# Editing a nanobody against a bacterial DinB superfamily protein

A histidine, accompanied by others in the helices beside a proline-rich loop, was the most distinctive residue of the site on this bacterial DinB superfamily protein. The binder was a 120-residue nanobody. All structures and binding effects described here were computed, and none was measured.

Target sequence: MTSAPSPAVAPHLERWLDQLRAIRRDDAALTGGLAEAQLAWRPGPGRWSIAEVVKHLNLSARPYLDAIAHALAGARARGLSDGGGWRPTLVGGLFARSMEPPPRIRLPAPRIFRPAEGAPPPPGARELATWRSLHLEMEERIREAAGVDLRRARFVSPVTRWVRMNAGDAFAVLLAHERRHLWQMGQIKESEGFPRG

Starting nanobody: EVQLVESGGGLVQPGGSLRLSCAASGFTIRNSLMAWFRQAPGKEREFVAESVRGLPTDYGASVVGRFTMSRDDSKNTVYLQMNSLRAEDTAVYYCAAKVFIGLDGSVDYWGQGTLVTVSS

Structure prediction before any mutation:
């Protein structure tokens, strides 16, 4: 017995939904069944554990998703209907591409995710649960973009205010960022010394 | 011209309470990571708490259960409610903000600090 088919979605939205489904499968494959000791394990001094990578994703995604929701609401209020699909802007495309694994340009690790001396490591299970909840929200935002002219949906980046992007660019950048750090988590699991589980 | 101004520090007896405030200007805290740190004389700066809108607040092990961080985005202000204060909580308390540059980069801003003294 099949369920009713979903309404057709624009090709760019379908691509993002496919990417998100792959991200969720990779989450399950990478983190499924890991114990807290494995999630907290660091490959070396100044290097992140899986839990810390996930915390970074949660910290960065939250304001990005809020800004996407704001951009979509603004576009709908202005009656901006999808008339020709979506294409990345030059700057948005470069940002998304720079995030894709493997990294072609080494960037310094953000300092906000380094453990403070004496701070406990983030609880891995809590961070994973938050991360997976944000994946559901990402899906909701993508589906809410149906019928919206994303080229004209102005996105005010909470993190790069001087860069002009549209809401479609924001989706592309967010998903690429997820894939980059999924790749990083895979590298941690392959590291010598990673606790067997 | 980013500015973080802490207030509410002072002298308090052990077991007492104190509420610190940090007023931010030059940026909006709504989309920033806000944090409290402290530094006791002769010790390294210690993490106290951090908050991002819509995510759980994290606390340092030495303060969890006694301190509560909150935010009022409409006033562009964060707070630290400190209860059950102990002598070891004596320190200069700093408000900090991390303003993201891209998804993986940031700039840190710090306030000048406010002194909290817990003494009989």
């Amino acid at each position: 017995m099949t369920s009713a088919p979903s309404p057709a979605v624009a090709p760019h939205l379908e691509r993002w939904l496919d990417q998100l489904r792959a991200i969720r499968r990779d989450d399950a494959a990478l983190t499924g069944g890991l114990a807290e000791a494995q999630l907290a394990w660091r490959p070396g001094p100044g290097r992140w554990s899986i839990a810390e990578v996930v915390k970074h994703l949660n910290l960065s995604a939250r304001p990005y998703l809020d800004a996407i929701a704001h951009a979509l609401a603004g576009a709908r209020a202005r009656g901006l209907s999808d008339g020709g699909g979506w294409r990345p802007t030059l700057v948005g495309g470069l940002f998304a591409r720079s995030m894709e694994p493997p990294p072609r340009i080494r960037l310094p690790a953000p300092r906000i995710f380094r453990p403070a001396e004496g701070a406990p490591p983030p609880p891995g299970a809590r961070e994973l649960a938050t991360w997976r909840s944000l994946h559901l929200e990402m899906e909701e935002r993508i589906r809410e973009a149906a019928g919206v002219d994303l080229r004209r949906a102005r996105f005010v980046s909470p993190v790069t205010r001087w860069v002009r992007m549209n809401a479609g660019d924001a989706f592309a950048v967010l998903l690429a960022h997820e894939r980059r750090h999924l790749w990083q988590m895979g590298q941690i699991k392959e590291s010598e010394g990673f606790p067997r589980g | 011209e980013v500015q973080l101004v802490e207030s509410g520090g002072g002298l308090v007896q052990p077991g007492g309470s104190l509420r610190l405030s940090c007023a931010a200007s030059g940026f909006t805290i709504r989309n920033s990571l806000m944090a409290w740190f402290r530094q006791a004389p002769g010790k390294e700066r210690e993490f106290v708490a951090e908050s991002v809108r819509g995510l759980p607040t994290d606390y340092g092990a030495s303060v969890v259960g006694r301190f509560t961080m909150s935010r009022d985005d409409s006033k562009n202000t964060v707070y630290l409610q400190m209860n059950s204060l102990r002598a070891e909580d004596t320190a200069v308390y700093y408000c900090a903000a991390k303003v993201f540059i891209g998804l993986d980069g940031s700039v840190d801003y710090w306030g000048q600090g406010t002194l909290v003294t817990v003494s009989s």

Residues are numbered sequentially along each chain, without an antibody numbering scheme. Initially, binder D104 in CDR3 hydrogen-bonded to that histidine, H56, and to target H177 and H181, and formed a salt bridge with target R180. Each round edited the working design, the best obtained up to then.

## Round 1: P56V

Binder P56 in CDR2 had no lasting target contact. Its replacement by valine was predicted to destabilize binding. The variant could not be placed reliably, perhaps because proline had restrained the loop's shape.

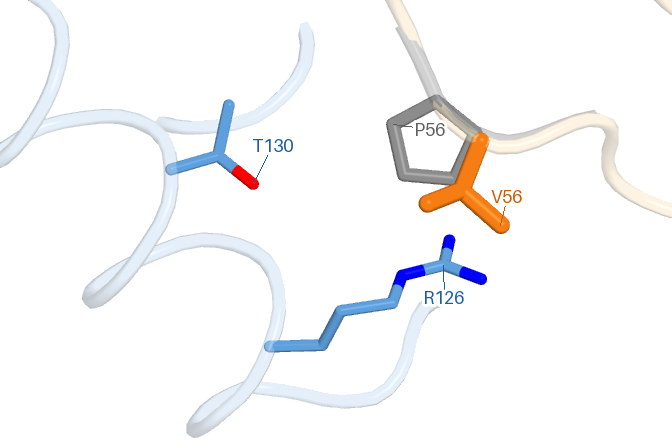
P56V overlaid on the earlier pose near target R126 and T130, with the old side chain gray, the new one orange and target residues blue. The close-ups each come from a single predicted structure, whose polar contacts are dashed; a bond that most other predictions lack is treated as absent in the text.

## Round 2: G105P

Binder G105 in CDR3 made no consistent contact with the target. Versus the working design, G105P was predicted to bind worse. No dependable binding geometry emerged; proline may have forbidden a backbone conformation open to glycine.

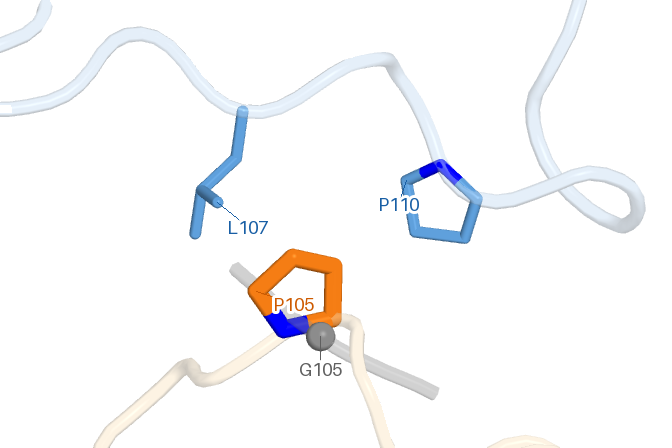
G105P with target L107 and P110.

## Round 3: R53E

Binder R53 in CDR2 formed a salt bridge with target D66. Glutamate here weakened predicted affinity. The complex was uncertain, but the reversal presumably turned attraction into repulsion.

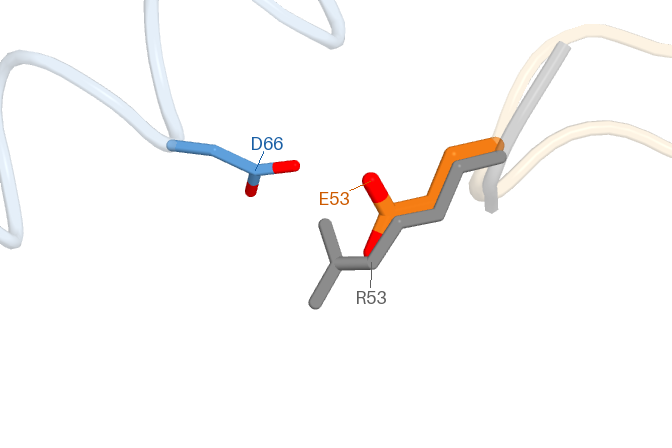
R53E overlaid on the earlier pose, with target D66.

## Round 4: I101G

Binder I101 in CDR3 only grazed target V159 and T160. For this binder, I101G was expected to hinder binding. Its placement was unresolved. Such light contacts hardly explained the loss, though glycine may have loosened the loop.

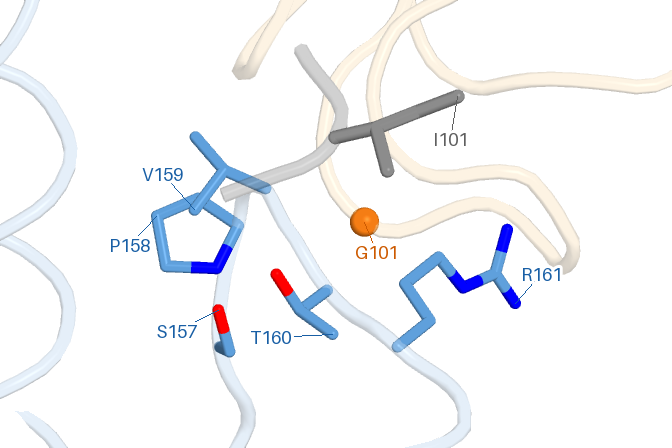
I101G overlaid on the earlier pose, with target P158, V159 and T160.

## Round 5: L103E

Binder L103 in CDR3 nestled against target S60, Y64, V173 and H177. The computed effect of L103E was destabilizing. No reliable complex resulted, plausibly because this largely nonpolar pocket suited leucine's shape and could not compensate a buried charge.

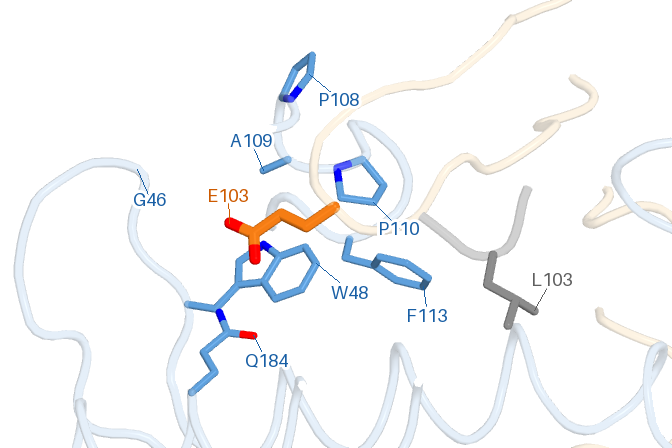
L103E overlaid on the earlier pose, with target W48, P108, P110 and F113.

## Round 6: F100M

Binder F100 in CDR3 lay against target V159. F100M was predicted to bind about as well as the working design and was not adopted. Methionine kept that contact, suggesting that another nonpolar side chain could serve. Elsewhere, binder N31 reached target P63, while binder K98 left target I112 and binder L103 left target S60.

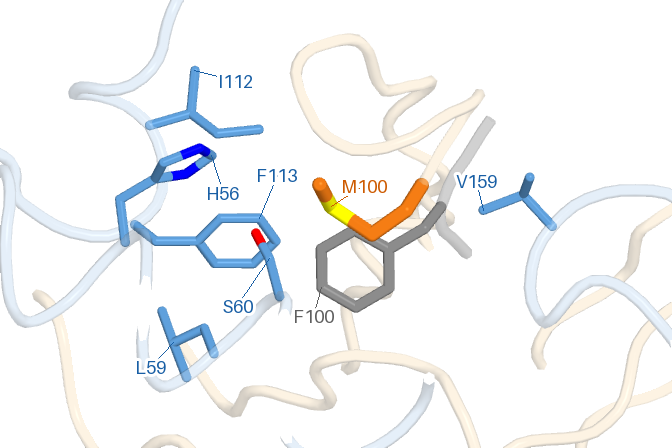
F100M with target L59, I112, F113 and V159.

## Round 7: L55K

Binder L55 in CDR2 rested on target N58, L59 and R62. Lysine here lowered modelled affinity. The binding mode became uncertain, possibly because the added positive charge was unwelcome near target K55 and R62.

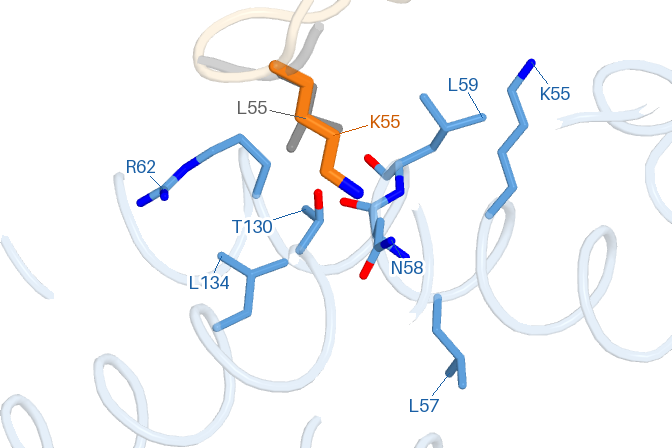
L55K overlaid on the earlier pose, with target K55, N58, L59 and R62.

## Round 8: K98W

Binder K98 in CDR3 contacted target I112. K98W was predicted to hinder binding. No trustworthy arrangement was found; the rigid indole may have fitted poorly where a flexible chain had lain.

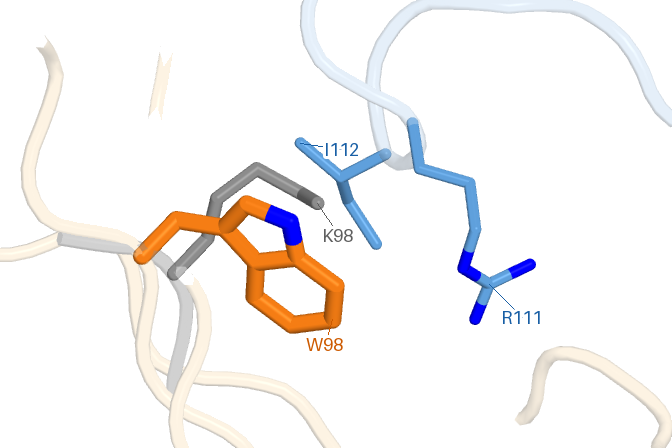
K98W with target R111 and I112.

## Round 9: L103F

Phenylalanine replaced binder L103 in the pocket formed by target S60, Y64, V173 and H177. The edit was computed to be destabilizing. The variant lacked a well-defined placement. Together with L103E, this suggested that the pocket selected for size and shape as well as nonpolar character.

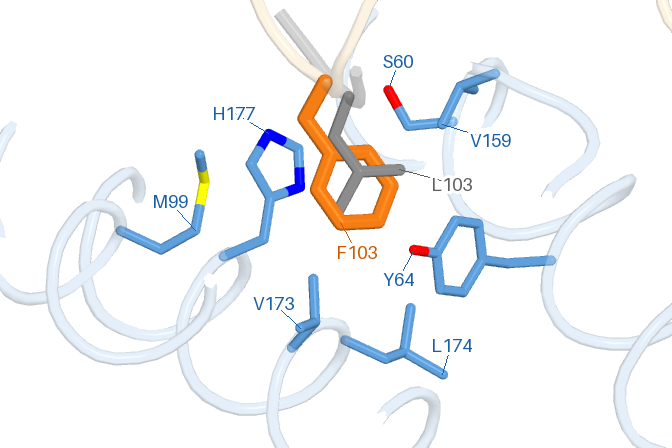
L103F with target S60, Y64, M99, V173 and H177.

## Round 10: V52F

Binder V52 in CDR2 touched target L59. Versus the working design, V52F was predicted to bind far better, and it was carried forward. The ring spanned target L59, R62 and P63, probably covering helix surface beyond valine's reach.

Binder framework residues F37 and F47 also engaged target G118, the latter through a hydrogen bond between backbones. Binder N31 met target P63, whereas binder L103 lost contact with target S60 and V173.

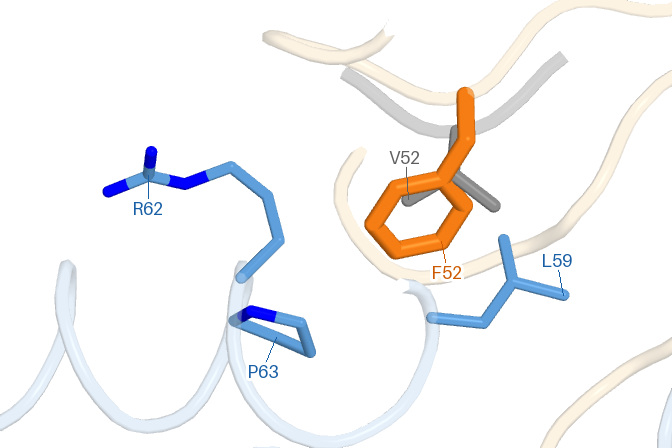
V52F with target L59, R62 and P63.

## Round 11: D108T

Binder D108 in CDR3 sat close to the similarly charged target E117. D108T improved predicted affinity and joined V52F in the working design. Threonine only brushed target F113 and E117, so relief of repulsion was the likely benefit. Binder S106 gained contact with target R111, and binder N31 withdrew from target P63.

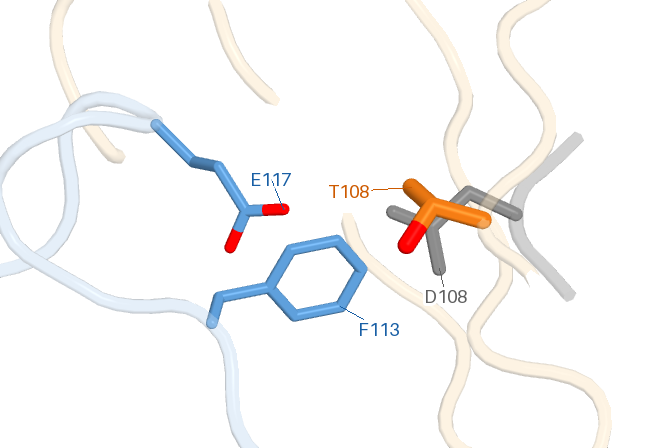
D108T with target F113 and E117.

## Round 12: E50V

Binder E50 in CDR2 formed a salt bridge with target K55. For this binder, E50V was expected to hinder binding severely, and the working design stood. The complex could not be modelled with confidence. Valine presumably deprived the lysine of an important partner.

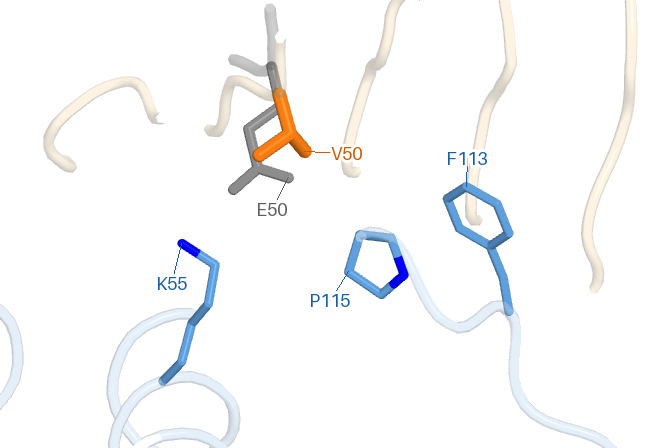
E50V with target K55, F113 and P115.

## Round 13: L55P

Proline replaced binder L55, which still leaned on target N58, L59 and R62. The prediction was roughly neutral for binding, and leucine was retained. Proline made no persistent target contact. Binder L33 lost target L59, while binder T108 gained a hydrogen bond to target E117. Leucine's packing thus appeared dispensable here, consistent with charge having caused the L55K penalty.

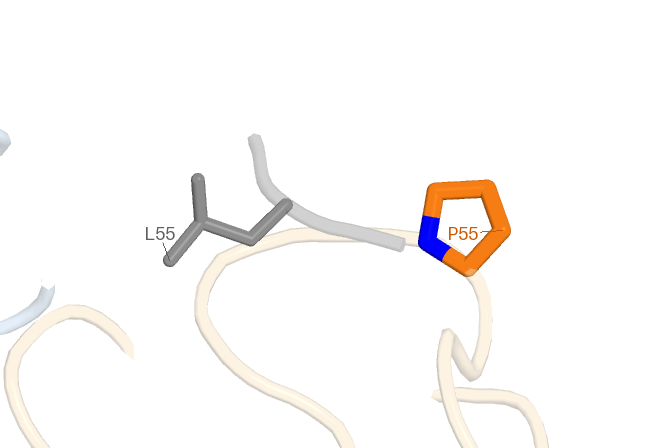
L55P, with the old binder overlaid on the new pose and no target residue close enough to draw.

## Round 14: G102K

The backbone of binder G102 in CDR3 hydrogen-bonded to target R111. G102K was predicted to bind far worse than the working design and was discarded. The bond disappeared, and lysine merely skimmed target V159 and T160. Binder F37, F47 and L55 lost their respective interactions with target A119, G118 and R62. A long side chain probably disturbed the loop's close approach.

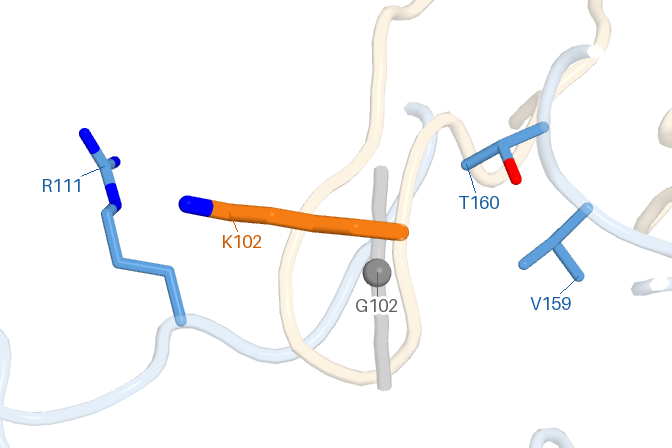
G102K with target R111, V159 and T160.

## Round 15: D58N

Binder D58 in CDR2 formed salt bridges with target K55 and R126 but lay near the acidic target E127. D58N weakened computed affinity and was not kept. Asparagine made only glancing contact with target P123, R126 and E127, so the lost attraction apparently outweighed any relieved repulsion. Binder T57 gained a backbone hydrogen bond to target R126, but binder F100 and G102 both released target R111, and F100 also left target V159.

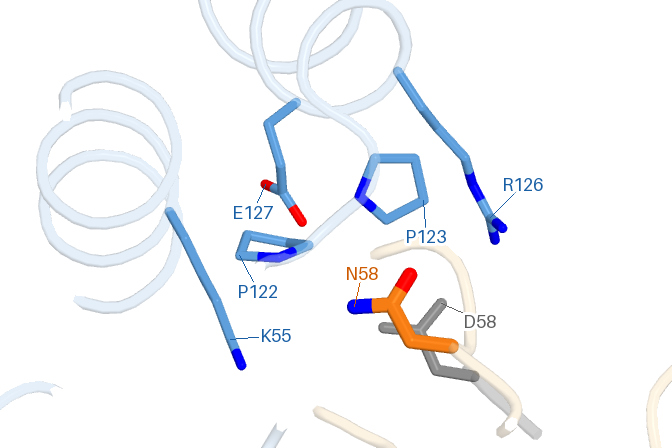
D58N with target K55, P123, R126 and E127.

## Round 16: F100R

Binder F100 by now contacted target L59, R111 and V159. F100R was predicted to hinder binding greatly and was rejected. Arginine retained V159 and hydrogen-bonded to target S60, but the nanobody shifted. Binder F37 gained target A116 while losing F113 and G118, and binder A35 also left F113. Given the earlier tolerance of methionine, charge in a nonpolar setting near R111 was the probable problem.

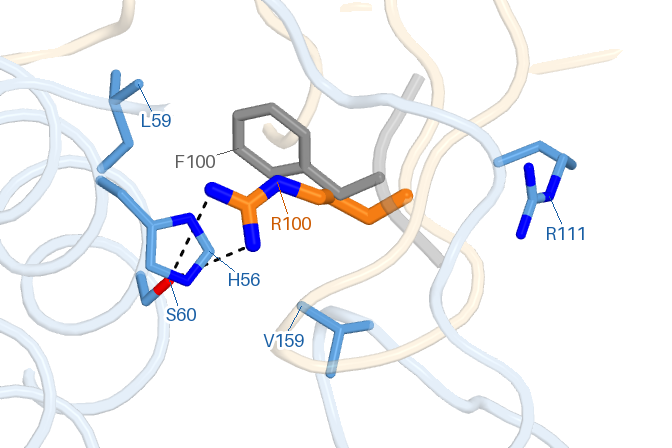
F100R with target L59, S60, R111 and V159.

## Final design and preferences of the target

The best design was V52F/D108T, predicted to bind far better than the start, with a confidently modelled interface.

Final nanobody: EVQLVESGGGLVQPGGSLRLSCAASGFTIRNSLMAWFRQAPGKEREFVAESFRGLPTDYGASVVGRFTMSRDDSKNTVYLQMNSLRAEDTAVYYCAAKVFIGLDGSVTYWGQGTLVTVSS

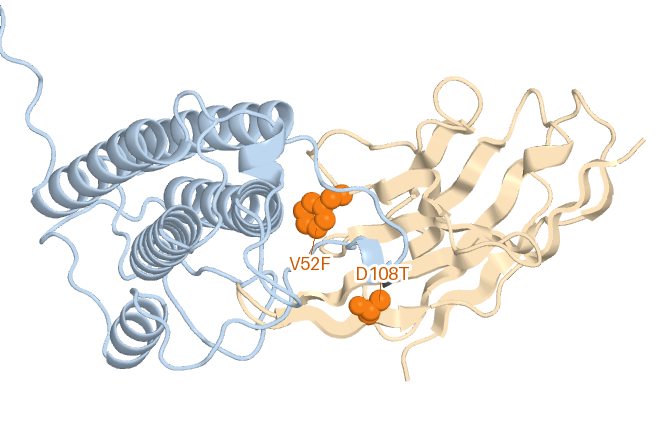
The final complex, with the target pale blue, the binder pale orange and the side chains changed from the start as orange spheres.

The predictions favored nonpolar side chains matched to the available space: an aromatic ring at binder position 52 over target L59, R62 and P63, leucine at 103 against target Y64, M99 and H177, and phenylalanine or methionine at 100 beside target V159. Binder L33, A35, F37 and A96 surrounded target F113, although these positions were never edited.

They also favored complementary charges, with binder E50 facing target K55, binder D58 facing K55 and R126, and binder R53 facing D66. In the final model, binder K98 paired with target E117, where neutral threonine was preferred to aspartate at nearby binder position 108. Binder D104, also untested, still engaged the target's histidines and R180.

Finally, the predictions favored preserving binder P56, I101, G102 and G105, probably for loop shape; both glycines hydrogen-bonded to target R111 through their backbones. The changes they disfavored included breaking salt bridges, adding positive charge at binder positions 55, 100 or 102, burying an acid at 103, and placing bulky rings at 98 or 103.